# Substitutions in a nanobody against a TfoX C-terminal domain

A methionine sits at the end of a helix near the target's C terminus, in a site that mixes alanines with aspartates and arginines. The target was a TfoX C-terminal domain-containing protein from Sphaerotilaceae, and the binder was a nanobody (VHH). All structures and outcomes here were computed and remain unverified by experiment.

Target sequence: MHSDVVSAGWQGLGPRSREQLAAIGIDTPDRLRSCDAFDAYARIKARWPGASRNLVYALLGAQEGRDWRDIARERRTEVLLRLDAMGLAPR

Starting nanobody: QVQLQESGGGLVQPGGSLRLSCAASGSISSDDSIGWYRQAPGKQREPVAISVPGGRLLYAEPVKGRFTISRDNAQNKVYLQMNSLKPEDTAVYYCWLYSRAELRQSWGQGTQVTVSS

Predicted starting complex, target first:
């Protein structure tokens, strides 16, 4: 299925990420847009410890309608500092 | 949920200093992170200075060497000493606490800092 409507608002988030988000109650584009991406990542990471930090960039990208690689380039230092402050940075 | 109240903001000339204070409504766990974020007009809210568990202090690059975070354990307060202030430091400054046990952020209401000649 070419899910133009279903994919709207989920840019950069694959099926597994969407399943994890749904499991924590973020199952609509409106909820994704309004959530705190860092809180969502923290909750996903607590349940699935293997969750990649790239998920943070993907969440921010989806919220802003931008490619996650652009987010990673422009906001990397800010994101890594915030993740470190939340105890979510790699050692 | 911990309540946070900032104070100490104001108008200051470039090169001046301000000391922000944040009062927490309850005990801060040694496993919590606490510190400061700021948001300038038209920009994303960004971390400034944060005390994390284990005594480590995190500073955003633009404020390193100019800002110092500290804590008064007896008063359950956190401070941000801001020296050598620049117009680029103009923002609303927010106290922030992250409970690792509860996976929960708490935010203060913010205090305005304006650096202008």

Numbering runs sequentially along each chain, without an antibody scheme, and residues belong to the binder unless marked as the target's. Each design was built from and compared with the best so far, called the working design, which was kept unless a replacement is noted.

## 1. S99R, R104T and Q105E

With S99R, R104T and Q105E in CDR3, the nanobody was predicted to be a weaker binder. Ser99 and Arg104 had made no lasting contact, but Gln105 had hydrogen-bonded to target Asp36, Asp39 and Arg82. The variant could not be placed reliably. A glutamate may have been repelled by those aspartates, though its effect was not isolated.

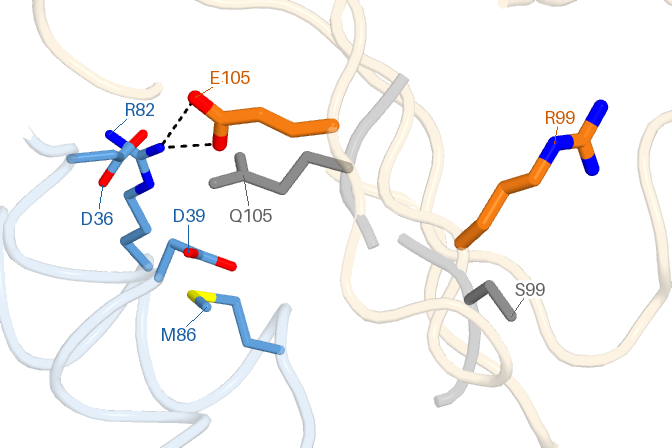
Q105E and S99R near target Asp36, Asp39 and Arg82, with old side chains gray, new ones orange and target residues blue. Each close-up shows one of several predicted models, with close polar atoms joined by dashes; the discussion ignores those that don't recur across predictions.

## 2. S33V, R100S and L103I

For predicted binding, S33V in CDR1 with R100S and L103I in CDR3 was strongly detrimental. Ser33 had hydrogen-bonded to the backbone of target Ala85, while Arg100 and Leu103 only grazed the target. No dependable complex emerged. Valine lacks serine's hydroxyl, which was one possible cause.

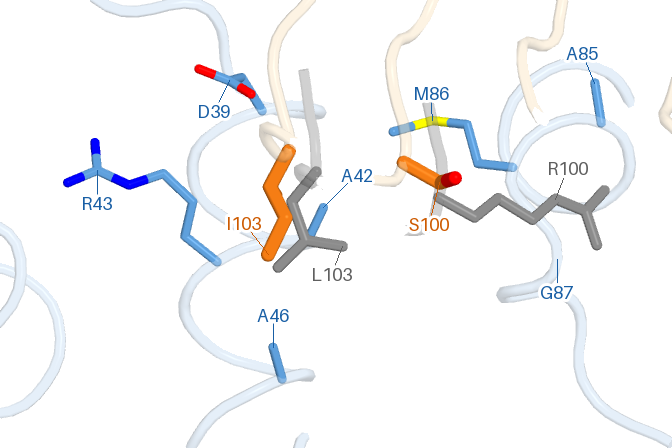
R100S and L103I with target Ala42, Ala46, Met86 and Gly87.

## 3. V52T, Y98D and R100W

The variant with V52T in CDR2 and Y98D and R100W in CDR3 was compared with the working design, and its modelled binding was much worse. Val52 had rested against target Ala85, and Tyr98 against target Met86. The new binding mode was uncertain. Threonine and aspartate brought polarity to nonpolar contacts, and tryptophan added bulk at the rim; any could have contributed.

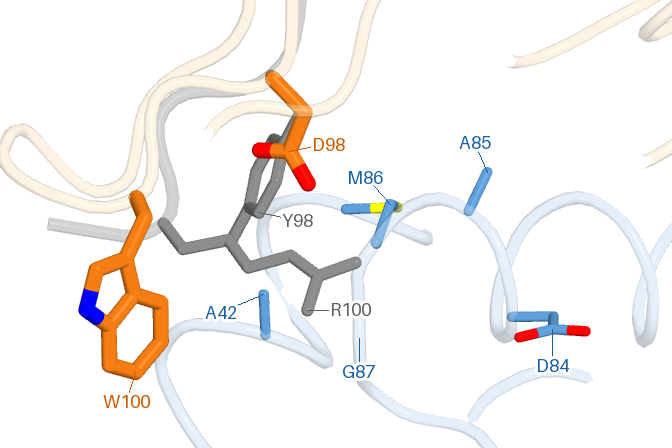
R100W and Y98D, overlaid on the earlier pose, near target Ala85, Met86 and Gly87.

## 4. V52I, Y98R and L103M

Under V52I, Y98R and L103M, the predicted interface became far weaker, with no reliable arrangement of the chains. Positions 52 and 103 stayed hydrophobic, whereas arginine replaced the ring lying on target Met86 with a charged chain. That was the sharpest chemical change, but this design could not assign blame.

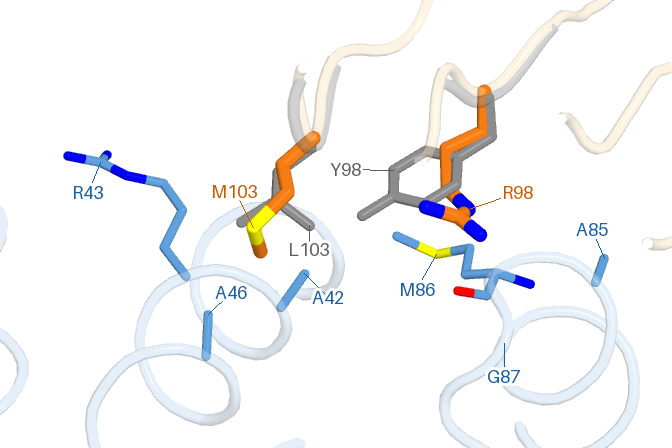
Y98R and L103M, overlaid on the earlier pose, near target Ala42, Ala46 and Met86.

## 5. W96Y

W96Y was entered at the base of CDR3, and predicted affinity improved. Trp96 had pressed against target Ala85 and Met86; the smaller tyrosine only brushed the methionine. Meanwhile, framework Pro47 gained contact with target Arg82, and Gln105 with target Met86. The smaller ring may have let its neighbours settle closer. This became the working design.

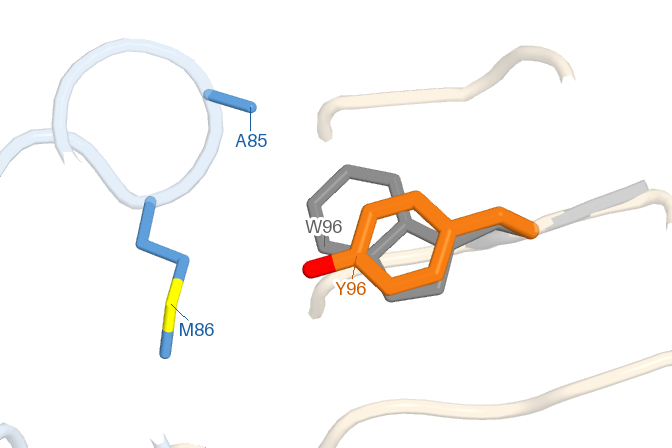
W96Y beside target Ala85 and Met86.

## 6. Y98R

Y98R alone was expected to weaken binding greatly. Tyr98 had covered part of target Met86, and with arginine the model found no convincing placement. This substitution was therefore damaging by itself, probably because a flexible, charged chain replaces an aromatic face poorly against methionine.

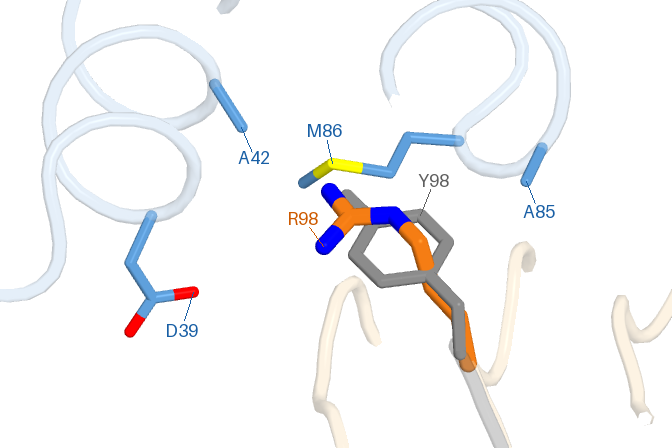
Y98R, overlaid on the earlier pose, near target Ala42 and Met86.

## 7. S33W, R100I and Q105K

Carrying S33W, R100I and Q105K, the nanobody was a much weaker binder in prediction. Ser33 had bonded to the target's Ala85 backbone, and Gln105 had bonded to target Asp36 while touching target Met86. The complex was left unresolved. Tryptophan may have crowded the serine's site, and lysine's charge, although suited to aspartates, did not rescue the combination.

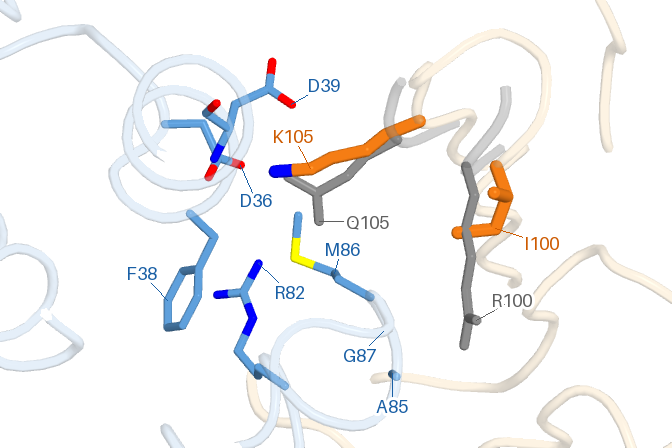
Q105K and R100I, overlaid on the earlier pose, near target Asp36, Asp39 and Met86.

## 8. Y59R, Y98K and R100G

The combination of Y59R in CDR2 with Y98K and R100G was highly detrimental to computed binding, and gave no trustworthy complex. Tyr59 had only skimmed target Leu81, and Arg100 was similarly peripheral. Lysine in place of the ring on target Met86 was the likeliest cause, by analogy with Y98R.

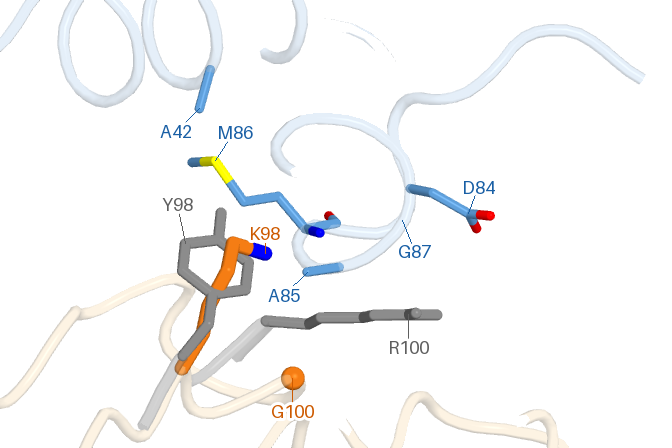
Y98K and R100G, overlaid on the earlier pose, near target Ala85, Met86 and Gly87.

## 9. L103W

The L103W variant was set against the working design, and its predicted binding was judged far worse. Leu103 had lightly touched target Ala42 and Ala46, and the tryptophan variant had no secure placement. So slight a contact hardly explained the loss, though the rigid indole may have been too large to fit beside that helix.

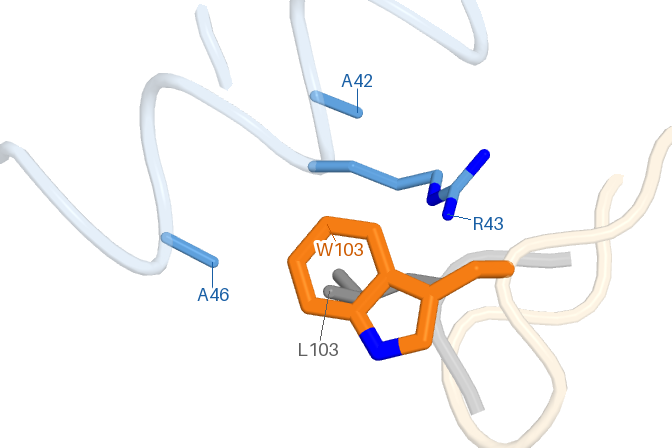
L103W beside target Ala42, Arg43 and Ala46.

## 10. R56H, L58A and Y96K

Under R56H and L58A in CDR2, together with Y96K, the modelled interface became much weaker. Arg56 had formed a salt bridge with target Asp84, and Leu58 had lain across target Leu81, Asp84 and Ala85. No credible complex remained. Histidine is mostly neutral, alanine is short, and lysine put a charge near target Met86, so several causes were plausible.

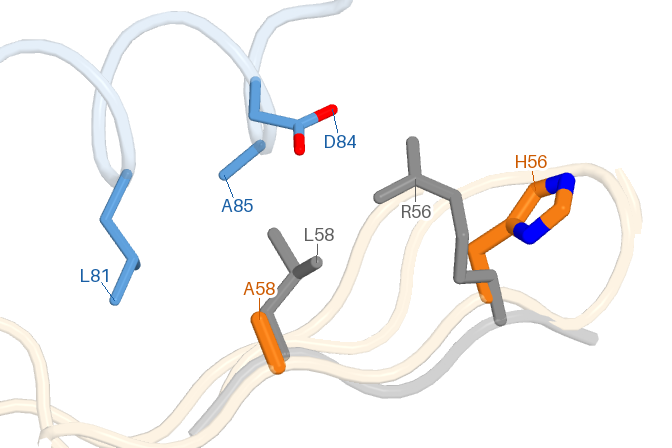
L58A and R56H, overlaid on the earlier pose, near target Leu81, Asp84 and Ala85.

## 11. Y98E

Y98E was entered next, and predicted affinity fell sharply. With glutamate replacing the ring against target Met86, the nanobody's position became uncertain. Both signs of charge had now fared badly as single substitutions here, suggesting a need for nonpolar contact.

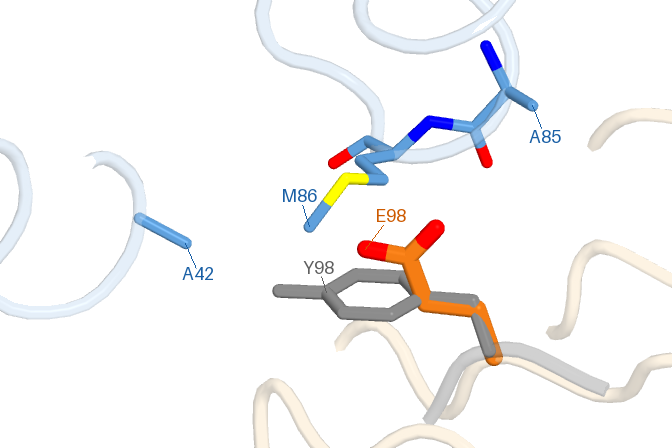
Y98E, overlaid on the earlier pose, near target Ala42, Ala85 and Met86.

## 12. Y98W

Y98W was expected to weaken binding severely. Tryptophan offered another aromatic surface for target Met86, yet no reliable binding mode was found. Aromatic character alone was apparently insufficient, and the fused rings may have exceeded the available space.

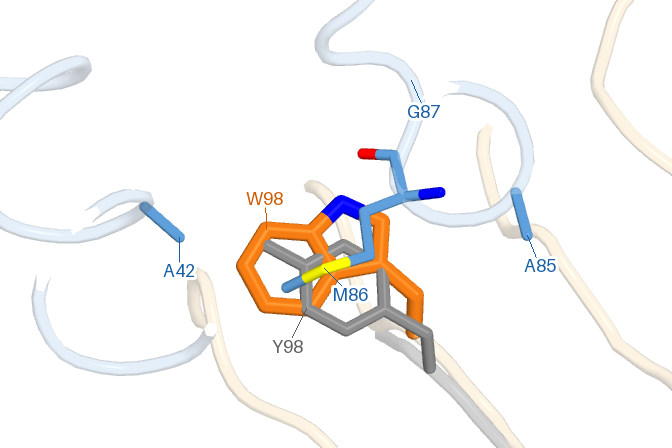
Y98W beside target Ala42, Met86 and Gly87.

## 13. Y98F, R100K and L103M

With Y98F, R100K and L103M, the nanobody was predicted to be a stronger binder. Phe98 kept the contact with target Met86 and added target Ala42 and Leu88. Met103 lay against target Ala42, Lys45, Ala46 and Leu88, where leucine had made only glancing contact. Lys100 had no persistent partner.

Nearby, Arg104 gained a salt bridge with target Asp39, although it also pressed against the like-charged target Arg43, and Pro47 lost contact with target Glu78. Broader hydrophobic contact plausibly explained the gain, but no substitution could take sole credit. All three passed into the working design.

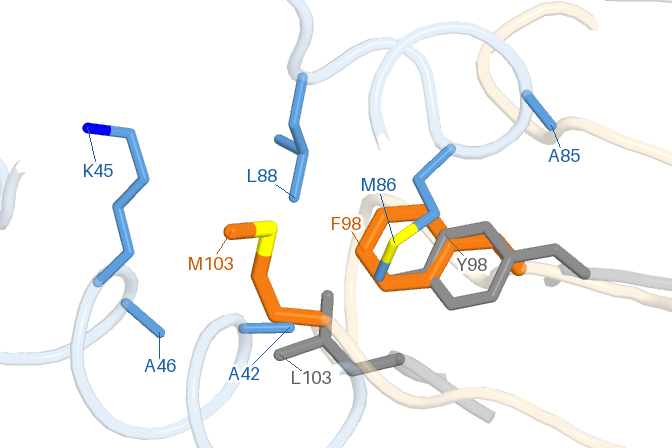
L103M and Y98F with target Ala42, Lys45, Ala46, Met86 and Leu88.

## 14. Y96T, F98Y and R104F

For modelled binding, Y96T, F98Y and R104F together were very detrimental, leaving the complex ill defined. Threonine removed a ring bordering target Ala85 and Met86, tyrosine returned a hydroxyl to the nonpolar contact at position 98, and phenylalanine could not keep Arg104's salt bridge with target Asp39. Their effects could not be separated here.

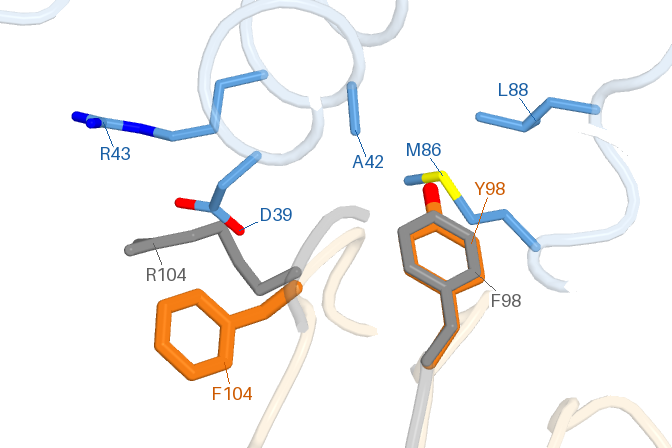
F98Y and R104F, overlaid on the earlier pose, near target Asp39, Arg43, Met86 and Leu88.

## 15. I50V, R56P and L58S

The CDR2 variant I50V, R56P and L58S was compared with the working design, and its computed binding was much worse. Ile50 and Leu58 had both covered target Ala85, while Arg56 paired with target Asp84. The model could not settle on a placement. Shorter side chains probably left this helix face uncovered, and proline both removed a charge and constrained the backbone.

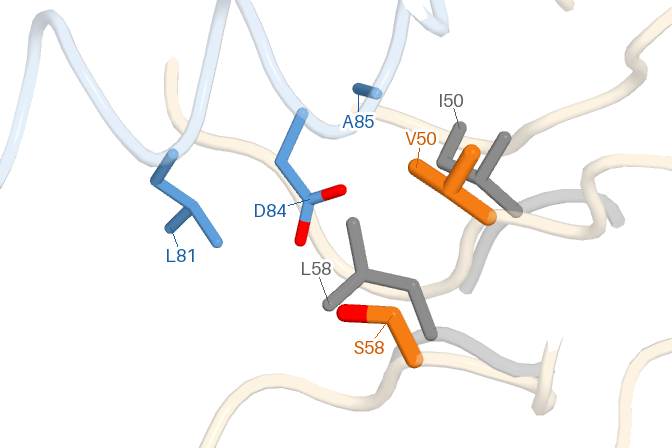
L58S and I50V, overlaid on the earlier pose, near target Leu81, Asp84 and Ala85.

## 16. F98Y

Under F98Y alone, the predicted interface became far weaker. Phe98 had nestled among target Ala42, Met86 and Leu88, and adding a hydroxyl left no dependable complex. Tyrosine had been tolerated earlier, so the penalty seemed to depend on context: with Met103 alongside, there may have been no room or bonding partner for the hydroxyl.

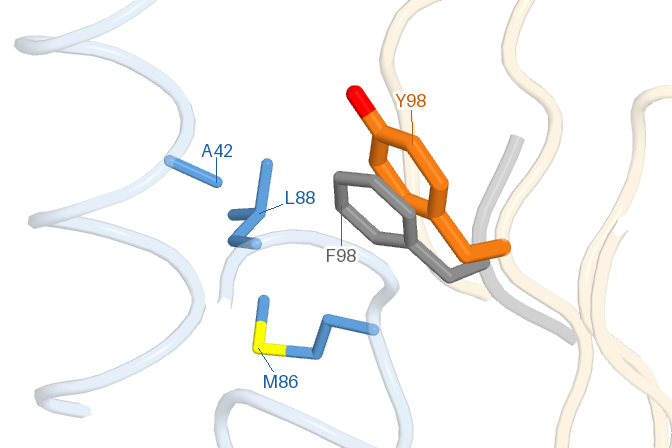
F98Y, overlaid on the earlier pose, near target Ala42, Met86 and Leu88.

## 17. V52K

V52K was entered in CDR2, and predicted affinity improved. Valine had touched target Ala85; lysine instead formed a salt bridge with target Asp84. Arg56 gave up its own bridge to that aspartate and lay near the like-charged target Arg91. Ser33 gained contact with target Met86 and framework Tyr37 with target Ala85, while Tyr37 and Pro47 lost packing against target Arg82.

Position 52 may simply have been the better place from which to pair with the aspartate. Lys52 joined the working design.

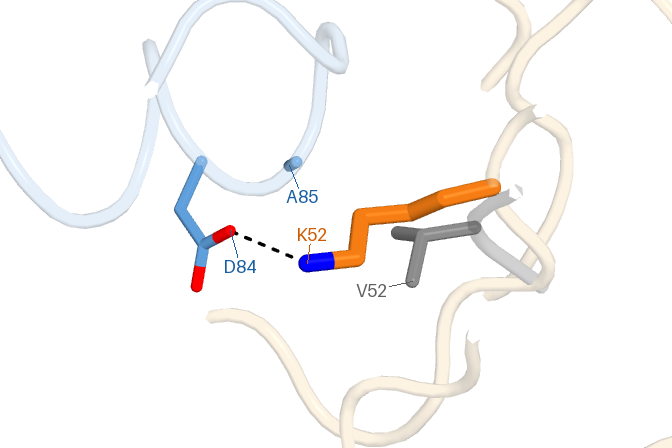
V52K beside target Asp84 and Ala85.

## 18. S33K, P53N and F98S

S33K, P53N and F98S were expected to weaken binding greatly. Ser33 had engaged the target's Ala85 backbone and Met86, Pro53 in CDR2 had grazed target Gly87, and Phe98 had rested on target Ala42 and Met86. The variant had no well-supported placement. Losing the phenyl ring was a likely contributor, as was fitting a long lysine into the serine's site.

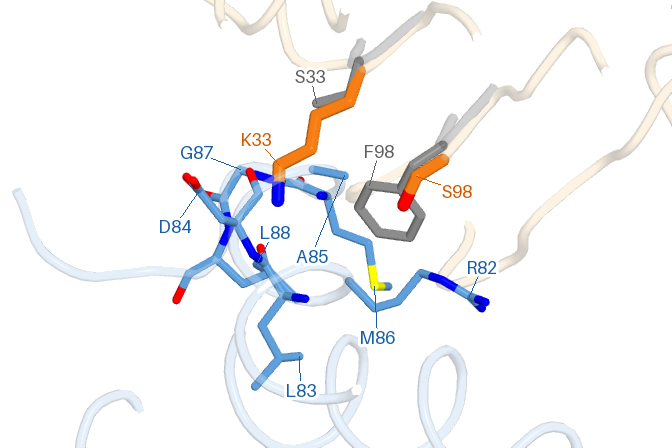
S33K and F98S, overlaid on the earlier pose, near target Ala85, Met86 and Gly87.

## 19. K52P

With K52P, the nanobody was predicted to be a much weaker binder. Lysine's salt bridge to target Asp84 gave way to a faint proline contact. Arg56 resumed its bridge to that aspartate and framework Gln44 hydrogen-bonded to target Arg75, but these did not compensate. Met103 shifted from target Arg43 toward target Ala46, and framework Trp107 lost contact with target Arg82. Besides removing the charge, proline may have distorted CDR2.

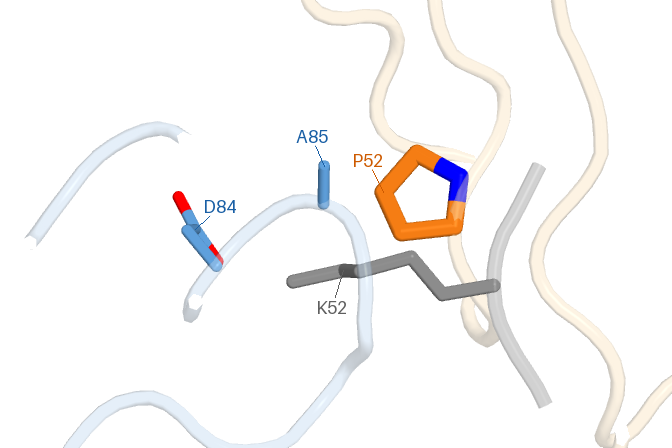
K52P beside target Asp84 and Ala85.

## What the target wants from a binder

The best design was design 17, carrying V52K, W96Y, Y98F, R100K and L103M. Its predicted binding was far better than at the start, and its interface was modelled with confidence.

Final nanobody: QVQLQESGGGLVQPGGSLRLSCAASGSISSDDSIGWYRQAPGKQREPVAISKPGGRLLYAEPVKGRFTISRDNAQNKVYLQMNSLKPEDTAVYYCYLFSKAEMRQSWGQGTQVTVSS

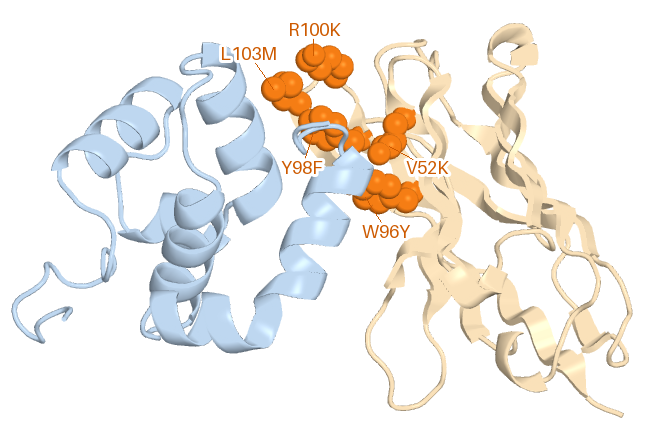
The whole final complex, with the target pale blue, the binder pale orange and side chains that differ from the start as orange spheres.

The predictions favored nonpolar side chains of moderate size around target Ala42 and Met86: phenylalanine at 98, with methionine at 103, although the latter was never tested alone. Tyrosine was preferred to tryptophan at 96 and finally lay against target Arg82. Lysine at 52 was the favored partner for target Asp84.

Retained residues supplied the rest. Ser33 bonded to the target's Ala85 backbone, Tyr37 to target Arg82, and Gln105 to target Asp36, Asp39 and Arg82, while Pro47, Ile50, Leu58 and Trp107 lined the target helix from Leu81 to Ala85. Small or neutral hydrogen-bonding groups and nonpolar cover appeared to suit these sites, though none of these residues was varied alone.

The predictions argued against charge at 98, tryptophan at 98 or 103, proline at 52, and a hydroxyl on the ring at 98 once Lys100 and Met103 were present.